Biochemist: The target is a nuclear transport factor 2 family protein from Gammaproteobacteria: MEHTLIQAVIDAEQQLRSAMVCSNIETLHDLLADELIFINHLGHRVSKQEDIALHQSGLLSITSIALSGMQVHAYGDCGLVHVNADITANYQGAESNGCFAFSRVWLKKGQKVQVISAQSTPVVA

The starting nanobody, numbered sequentially along its chain, is: QLQLVESGGGLVQAGGSMRLSCAASRNIDNFVVGWHRQAPGKQRELVAKILGTRTYYADSVKGRFTISRDNTKNTVYLQMNSLKVEDTAVYYCAAVDMYSILLYWGQGTQVTVSS

Co-folded model of the target and the binder:
Amino acid sequence: MEHTLIQAVIDAEQQLRSAMVCSNIETLHDLLADELIFINHLGHRVSKQEDIALHQSGLLSITSIALSGMQVHAYGDCGLVHVNADITANYQGAESNGCFAFSRVWLKKGQKVQVISAQSTPVVA
Amino acid sequence: QLQLVESGGGLVQAGGSMRLSCAASRNIDNFVVGWHRQAPGKQRELVAKILGTRTYYADSVKGRFTISRDNTKNTVYLQMNSLKVEDTAVYYCAAVDMYSILLYWGQGTQVTVSS
Repeated sequence: MEHTLIQAVIDAEQQLRSAMVCSNIETLHDLLADELIFINHLGHRVSKQEDIALHQSGLLSITSIALSGMQVHAYGDCGLVHVNADITANYQGAESNGCFAFSRVWLKKGQKVQVISAQSTPVVA
Repeated sequence: QLQLVESGGGLVQAGGSMRLSCAASRNIDNFVVGWHRQAPGKQRELVAKILGTRTYYADSVKGRFTISRDNTKNTVYLQMNSLKVEDTAVYYCAAVDMYSILLYWGQGTQVTVSS
């Protein structure tokens, strides 16, 4: 049974959130395109390999991601996502959190979708 | 940019001690700094990490290894005591800037523990 592109992207966004919280490396490999460029909140370009290495390092842990205000638009084989994320990270009992506005482009690749571009901007609460 | 340079590795007898140093090219006060190791045929594993005064140790080294920092020298140390043959590995210094969330690695230093 095939999902519509929009439903596939919505499902993939939840899988991405869960994989980041659980540091599920296999799922991250499946959801992130090899050509991915993520532009972080300071304007640095981060590759798929660099993002996965951060999760593998164990130096930082994301304890929660709460998504809000998700909008998904389909353009051919691409799904464009705009969403706010409240992200909490923890290191030995010290918490840090932030809210970020994300833009992500998902590309249909056969029966799956992968992120090919992403960018985040801090949101002042 | 941040450069990390490890030193202090080498050959040591089982039961011995060794101190590794990770010198940073600039201030690392706001970084999580860690030591990882990779034994032949194994995945790289986190050994210890430090942020400020907070430390973490993998179960395999707890009680034997101590991570510390000297902010005046931008250097993080790993004191390794009661070394075992299974501690033989390439040891890597790693740091994450808490602000940019970027990961930096050193080139690694070999530690060989002989029986």

Structural biologist: Every structure and binding effect we discuss is a computed prediction, not a measurement.

Biochemist: Ser100, in the binder's CDR3, makes a backbone hydrogen bond to target Asn40. Would S100R bind better or worse than the starting design?

Structural biologist: Worse, by prediction, so the start remains the current lead. No reliable pose emerges, but arginine may be too bulky so close to the target.

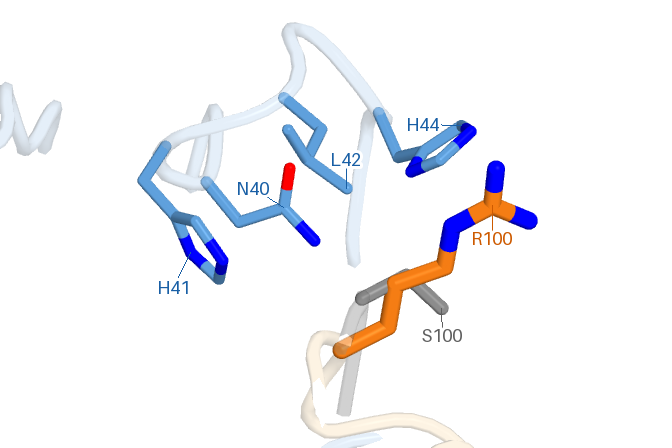
S100R overlaid on the earlier pose, with the old side chain gray, the new one orange, and target Asn40, His41, Leu42 and His44 blue. Dashes in these pictures mark polar contacts in a single prediction; the discussion ignores those that don't recur across predictions.

Biochemist: Gly34 in CDR1 only grazes target Leu59. Would G34V strengthen the grip?

Structural biologist: No, the predicted grip weakens. The variant's placement is uncertain, though there may simply be no room for a side chain here.

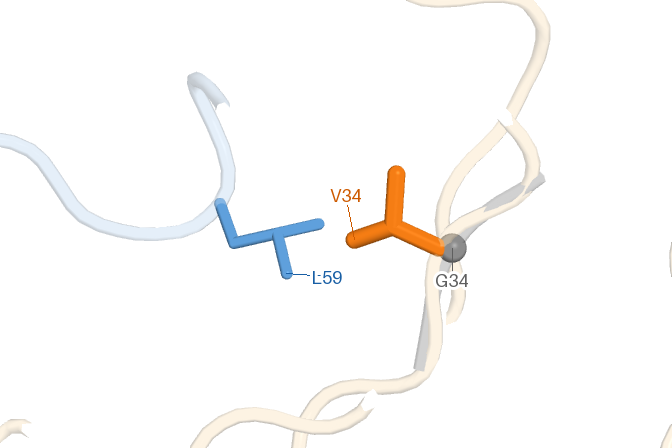
G34V on the earlier pose, beside target Leu59.

Biochemist: G34L+L102I changes that glycine along with CDR3's Leu102, which rests on target His44. Does this design bind more tightly?

Structural biologist: No, computed binding is weaker, with no dependable structure. Crowding at position 34 would fit both valine and leucine, but L102I could also contribute.

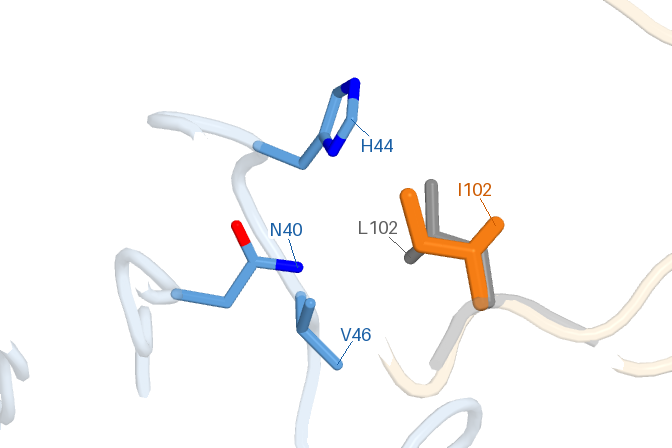
L102I on the earlier pose, with target Asn40, His44 and Val46.

Biochemist: In CDR2, Ile50 has a backbone hydrogen bond to target Tyr91, and Leu51 lies against the same residue. Does I50M+L51V make the binder less effective?

Structural biologist: Yes, it is predicted to be less effective. Its contacts are unclear. The pair may disturb the fit around Tyr91, and I can't separate their effects.

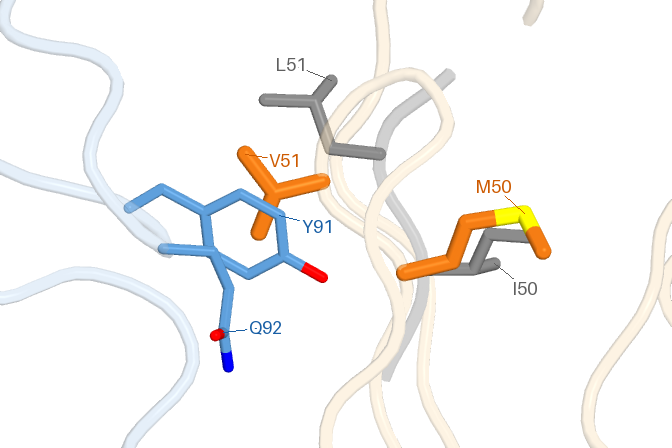
I50M+L51V on the earlier pose, near target Tyr91 and Gln92.

Biochemist: L51Y+Y56G changes Leu51 again, plus CDR2's Tyr56, which brushes target Tyr91 and Gln92. Suppose I claim it binds better. Do you agree?

Structural biologist: I agree: predicted binding improves, and this becomes the current lead. Tyr51 touches target Ala94 as well as Tyr91, Gly56 just reaches Gln92, and binder Ile101 loses contact with target Leu60. Either the broader ring at 51 or the reduced bulk and freer backbone at 56 could be responsible.

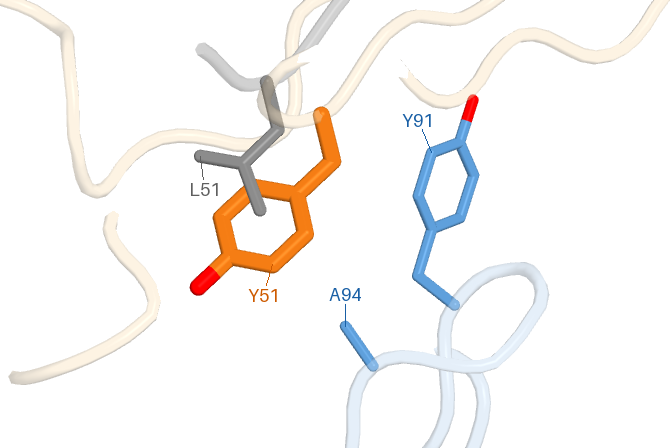
L51Y with target Tyr91 and Ala94.

Biochemist: G56F+A94G replaces that new glycine and the binder's own Ala94, a CDR3 residue lightly touching target Leu59. Better or worse than the current lead?

Structural biologist: Worse in the prediction, with no trustworthy pose. Restoring a ring at 56 might hinder CDR2, or glycine might loosen the base of CDR3.

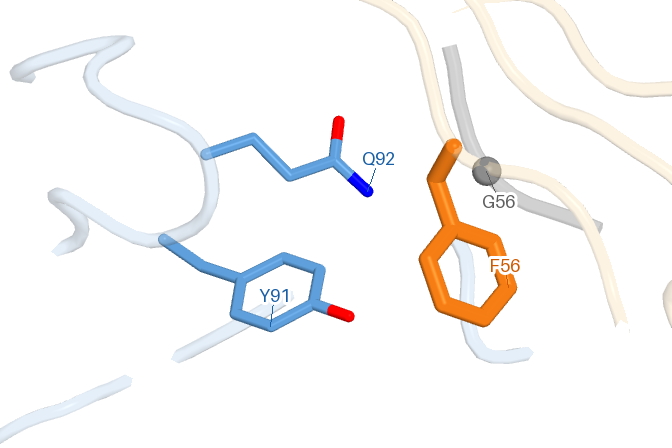
G56F with target Tyr91 and Gln92.

Biochemist: In CDR3, Ala95 skims target Leu59, and Ser100 has its backbone bond to target Asn40. Would A95G+S100G strengthen the hold?

Structural biologist: No, the modelled hold is far weaker. The binder can't be placed reliably. Two added glycines could make the loop too flexible, though neither can be blamed individually.

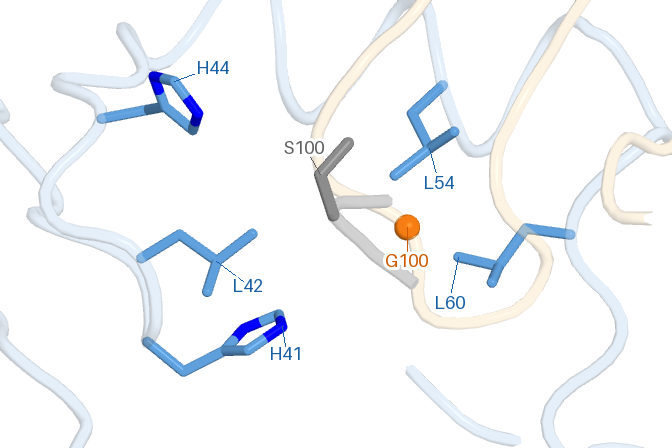
S100G on the earlier pose, with target residues including His41, Leu42 and His44.

Biochemist: CDR3's Tyr99 makes a backbone hydrogen bond to target His41. Does Y99F bind more tightly than the current lead?

Structural biologist: No, predicted binding is much weaker, and no convincing complex emerges. Only a hydroxyl is removed, which suggests that a polar tip matters here. The backbone bond alone doesn't explain the loss.

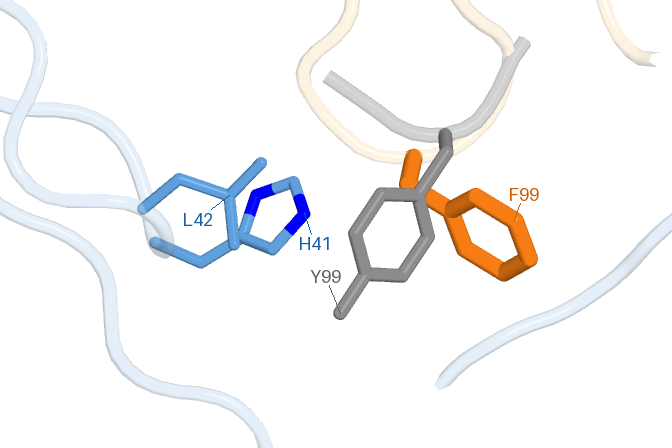
Y99F with target His41 and Leu42.

Biochemist: CDR1's Val32 contacts target Leu59 and Tyr91, while CDR3's Leu103 lies against Ala53, Leu54 and Ser57 on a target helix. Does V32I+L103I make the binder less effective?

Structural biologist: Yes, far less effective, as computed. The new contacts are uncertain. Both positions stay hydrophobic, so I suspect that at least one needs a precise shape.

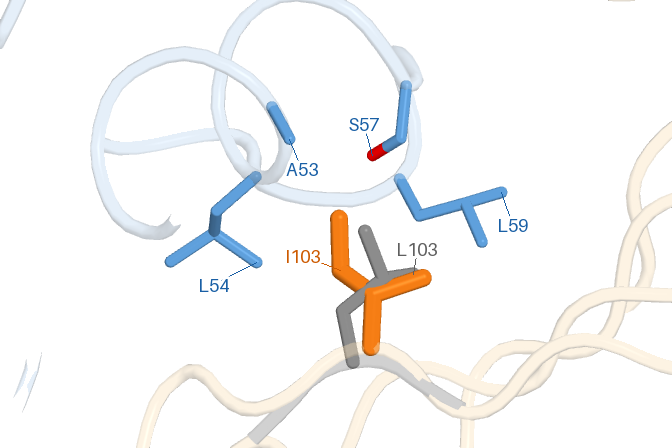
L103I on the earlier pose, with target Ala53, Leu54, Ser57 and Leu59.

Biochemist: Back to Tyr99 and its backbone bond to target His41. The claim is that Y99E makes a better binder. Agree or disagree?

Structural biologist: Agree, it is predicted to bind better, so the current lead now carries L51Y+Y56G+Y99E. Glu99 keeps the bond and leans on target Leu42, while binder Met98 and Ile101 gain contact with target Leu60. Glutamate's methylenes may cover the leucine while its carboxylate stays in water, consistent with phenylalanine's poor showing.

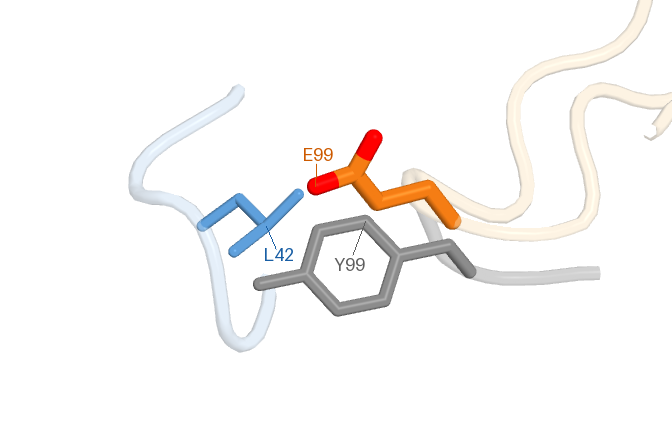
Y99E beside target Leu42.

Biochemist: With Glu99 resting against target Leu42, would E99L bind better or worse?

Structural biologist: Worse, the prediction says. The backbone bond to His41 survives, but the Leu42 contact goes, as does binder Met98's contact with target Leu60. Again, a wholly nonpolar side chain seems ill suited to position 99.

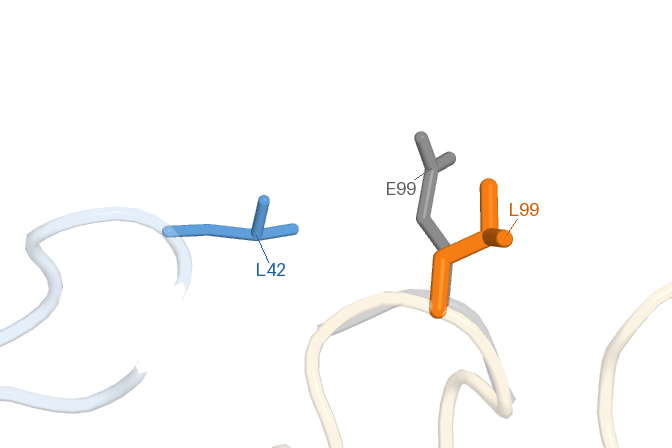
E99L beside target Leu42.

Biochemist: Thr55 in CDR2 forms a backbone hydrogen bond with target Gln92. Would T55H strengthen the grip?

Structural biologist: No, expected binding stays roughly where it is, and the current lead stands. His55 loses the bond and only grazes Gln92, so that bond may contribute little.

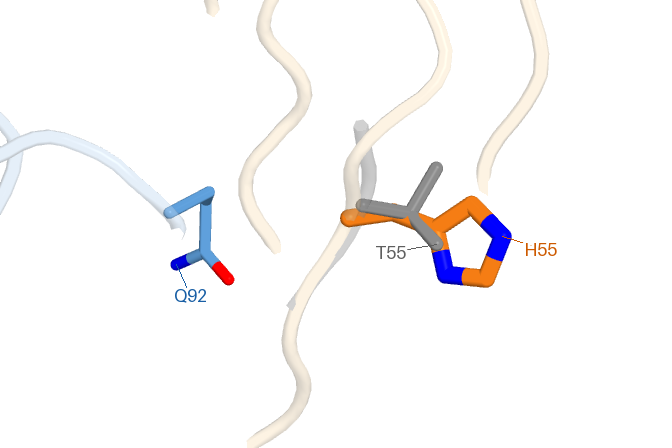
T55H beside target Gln92.

Biochemist: Binder Leu103 sits against target Ala53, Leu54 and Ser57. Does L103F bind more tightly?

Structural biologist: No, modelled binding is far weaker, without a credible pose. This single mutation shows that the position is sensitive, probably because a rigid ring can't fit the helix surface as leucine does.

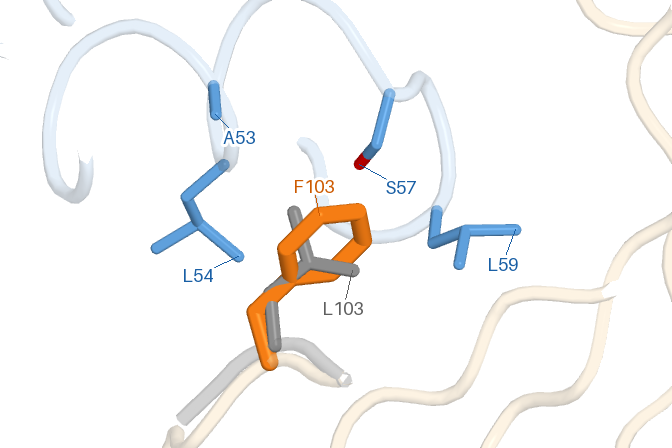
L103F on the earlier pose, with target Ala53, Leu54, Ser57 and Leu59.

Biochemist: S100T adds a methyl group to the binder serine whose backbone bonds to target Asn40. Is the result less effective?

Structural biologist: Yes, predicted binding drops. Thr100 keeps the bond and even adds contacts with target Leu42 and His44, so the contacts don't explain it. Perhaps the branched side chain strains the loop.

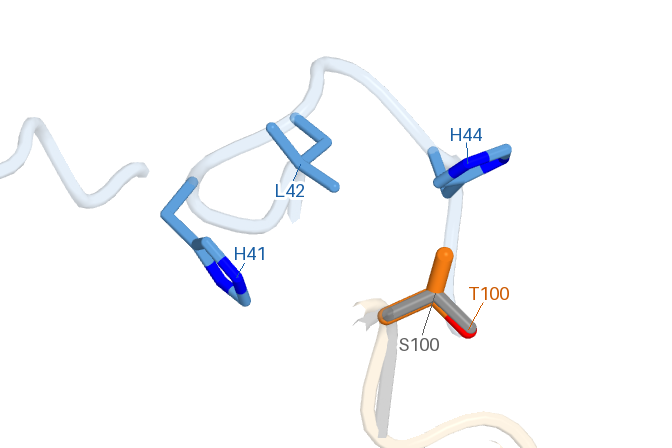
S100T with target His41, Leu42 and His44.

Biochemist: Binder Tyr51 touches target Tyr91 and Ala94, and Y51L restores the starting leucine. If I say that binds better, do you agree?

Structural biologist: Yes, computed binding improves, making this the current lead. Leu51 keeps only the Tyr91 contact, and binder Met98 and Ile101 come away from target Leu60, so added packing isn't the explanation. The result suggests that Y56G drives the earlier paired gain, although position 99 differs between the two comparisons.

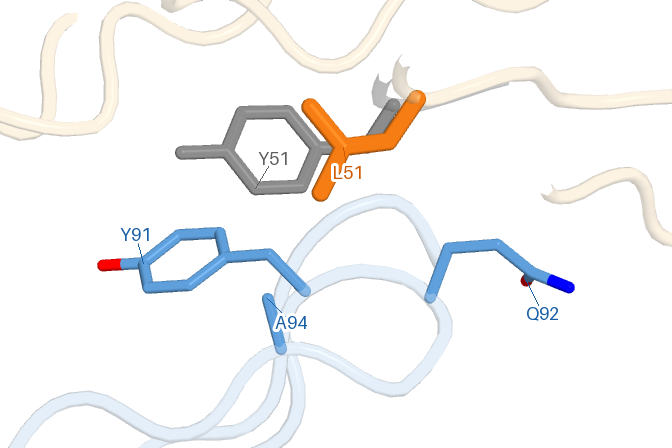
Y51L with target Tyr91, Gln92 and Ala94.

Biochemist: CDR2's Lys49 hydrogen-bonds to target Gln92 and the backbone of Gly58, and lies against Leu59 and Gln92. Would K49L bind better or worse?

Structural biologist: Far worse, by prediction, with no settled pose. Leucine's side chain can't donate hydrogen bonds, so it presumably breaks a bridge between two target loops.

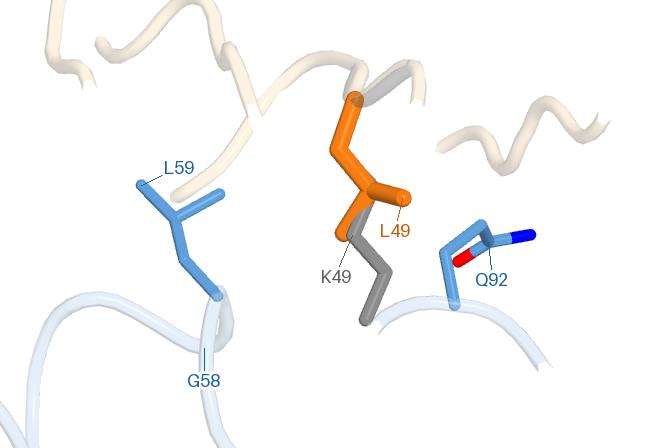
K49L on the earlier pose, with target Gly58, Leu59 and Gln92.

Biochemist: K49T+L103W replaces both that lysine and the leucine against the target helix. Would it strengthen binding?

Structural biologist: No, predicted binding weakens sharply, and the arrangement is uncertain. Threonine is probably too short to bridge the loops and tryptophan too large for the helix surface, but their shares can't be separated.

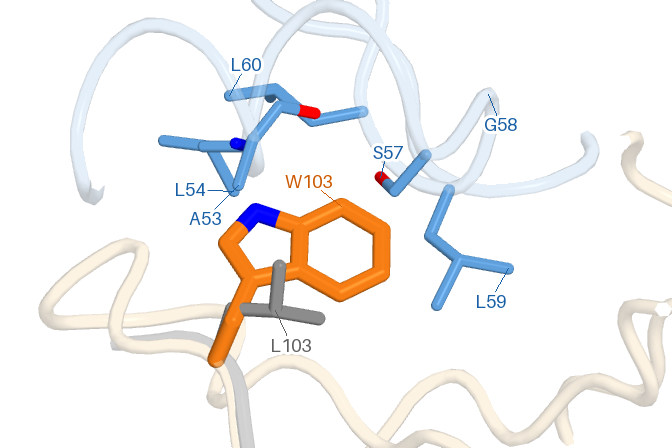
L103W on the earlier pose, with target residues including Ala53, Leu54, Ser57 and Leu59.

Biochemist: Which design comes out best overall?

Structural biologist: The one carrying Y56G+Y99E, with leucine back at 51. It is predicted to bind far better than the start, with a confidently modelled interface: QLQLVESGGGLVQAGGSMRLSCAASRNIDNFVVGWHRQAPGKQRELVAKILGTRTGYADSVKGRFTISRDNTKNTVYLQMNSLKVEDTAVYYCAAVDMESILLYWGQGTQVTVSS

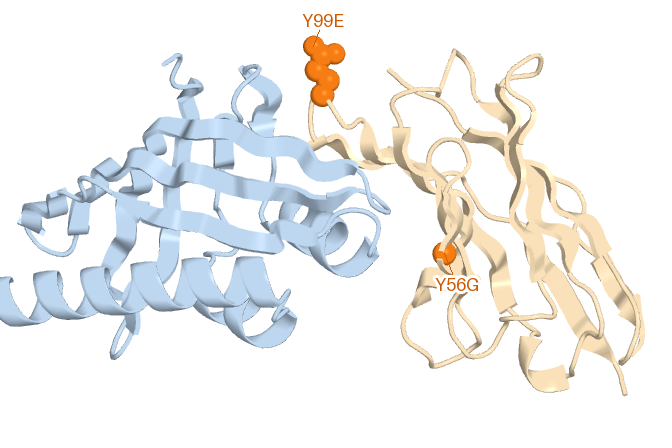
The whole final complex, with the target pale blue, the binder pale orange, and side chains that differ from the start as orange spheres.

Biochemist: So what does this target want from a binder?

Structural biologist: The predictions favor a binder that surrounds target Leu59, here with Val32, His36, Lys49 and Val96, and covers target Tyr91 with Val32, Leu51 and Met98. They favor lysine at 49, hydrogen-bonding to target Gly58 and Gln92, and leucine at 103 against the helix. Binder positions 99 and 100 make backbone bonds to target His41 and Asn40, and do best with glutamate and serine among the residues tried. Leucine is preferred to tyrosine at 51, and glycine seems to suit 34 and 56.

They disfavor nonpolar residues at 99, larger ones at 34 or 100, aromatic rings at 103, and losing the lysine at 49. Extra contacts alone are a poor guide to predicted binding; shape and well-placed polar groups appear to matter more.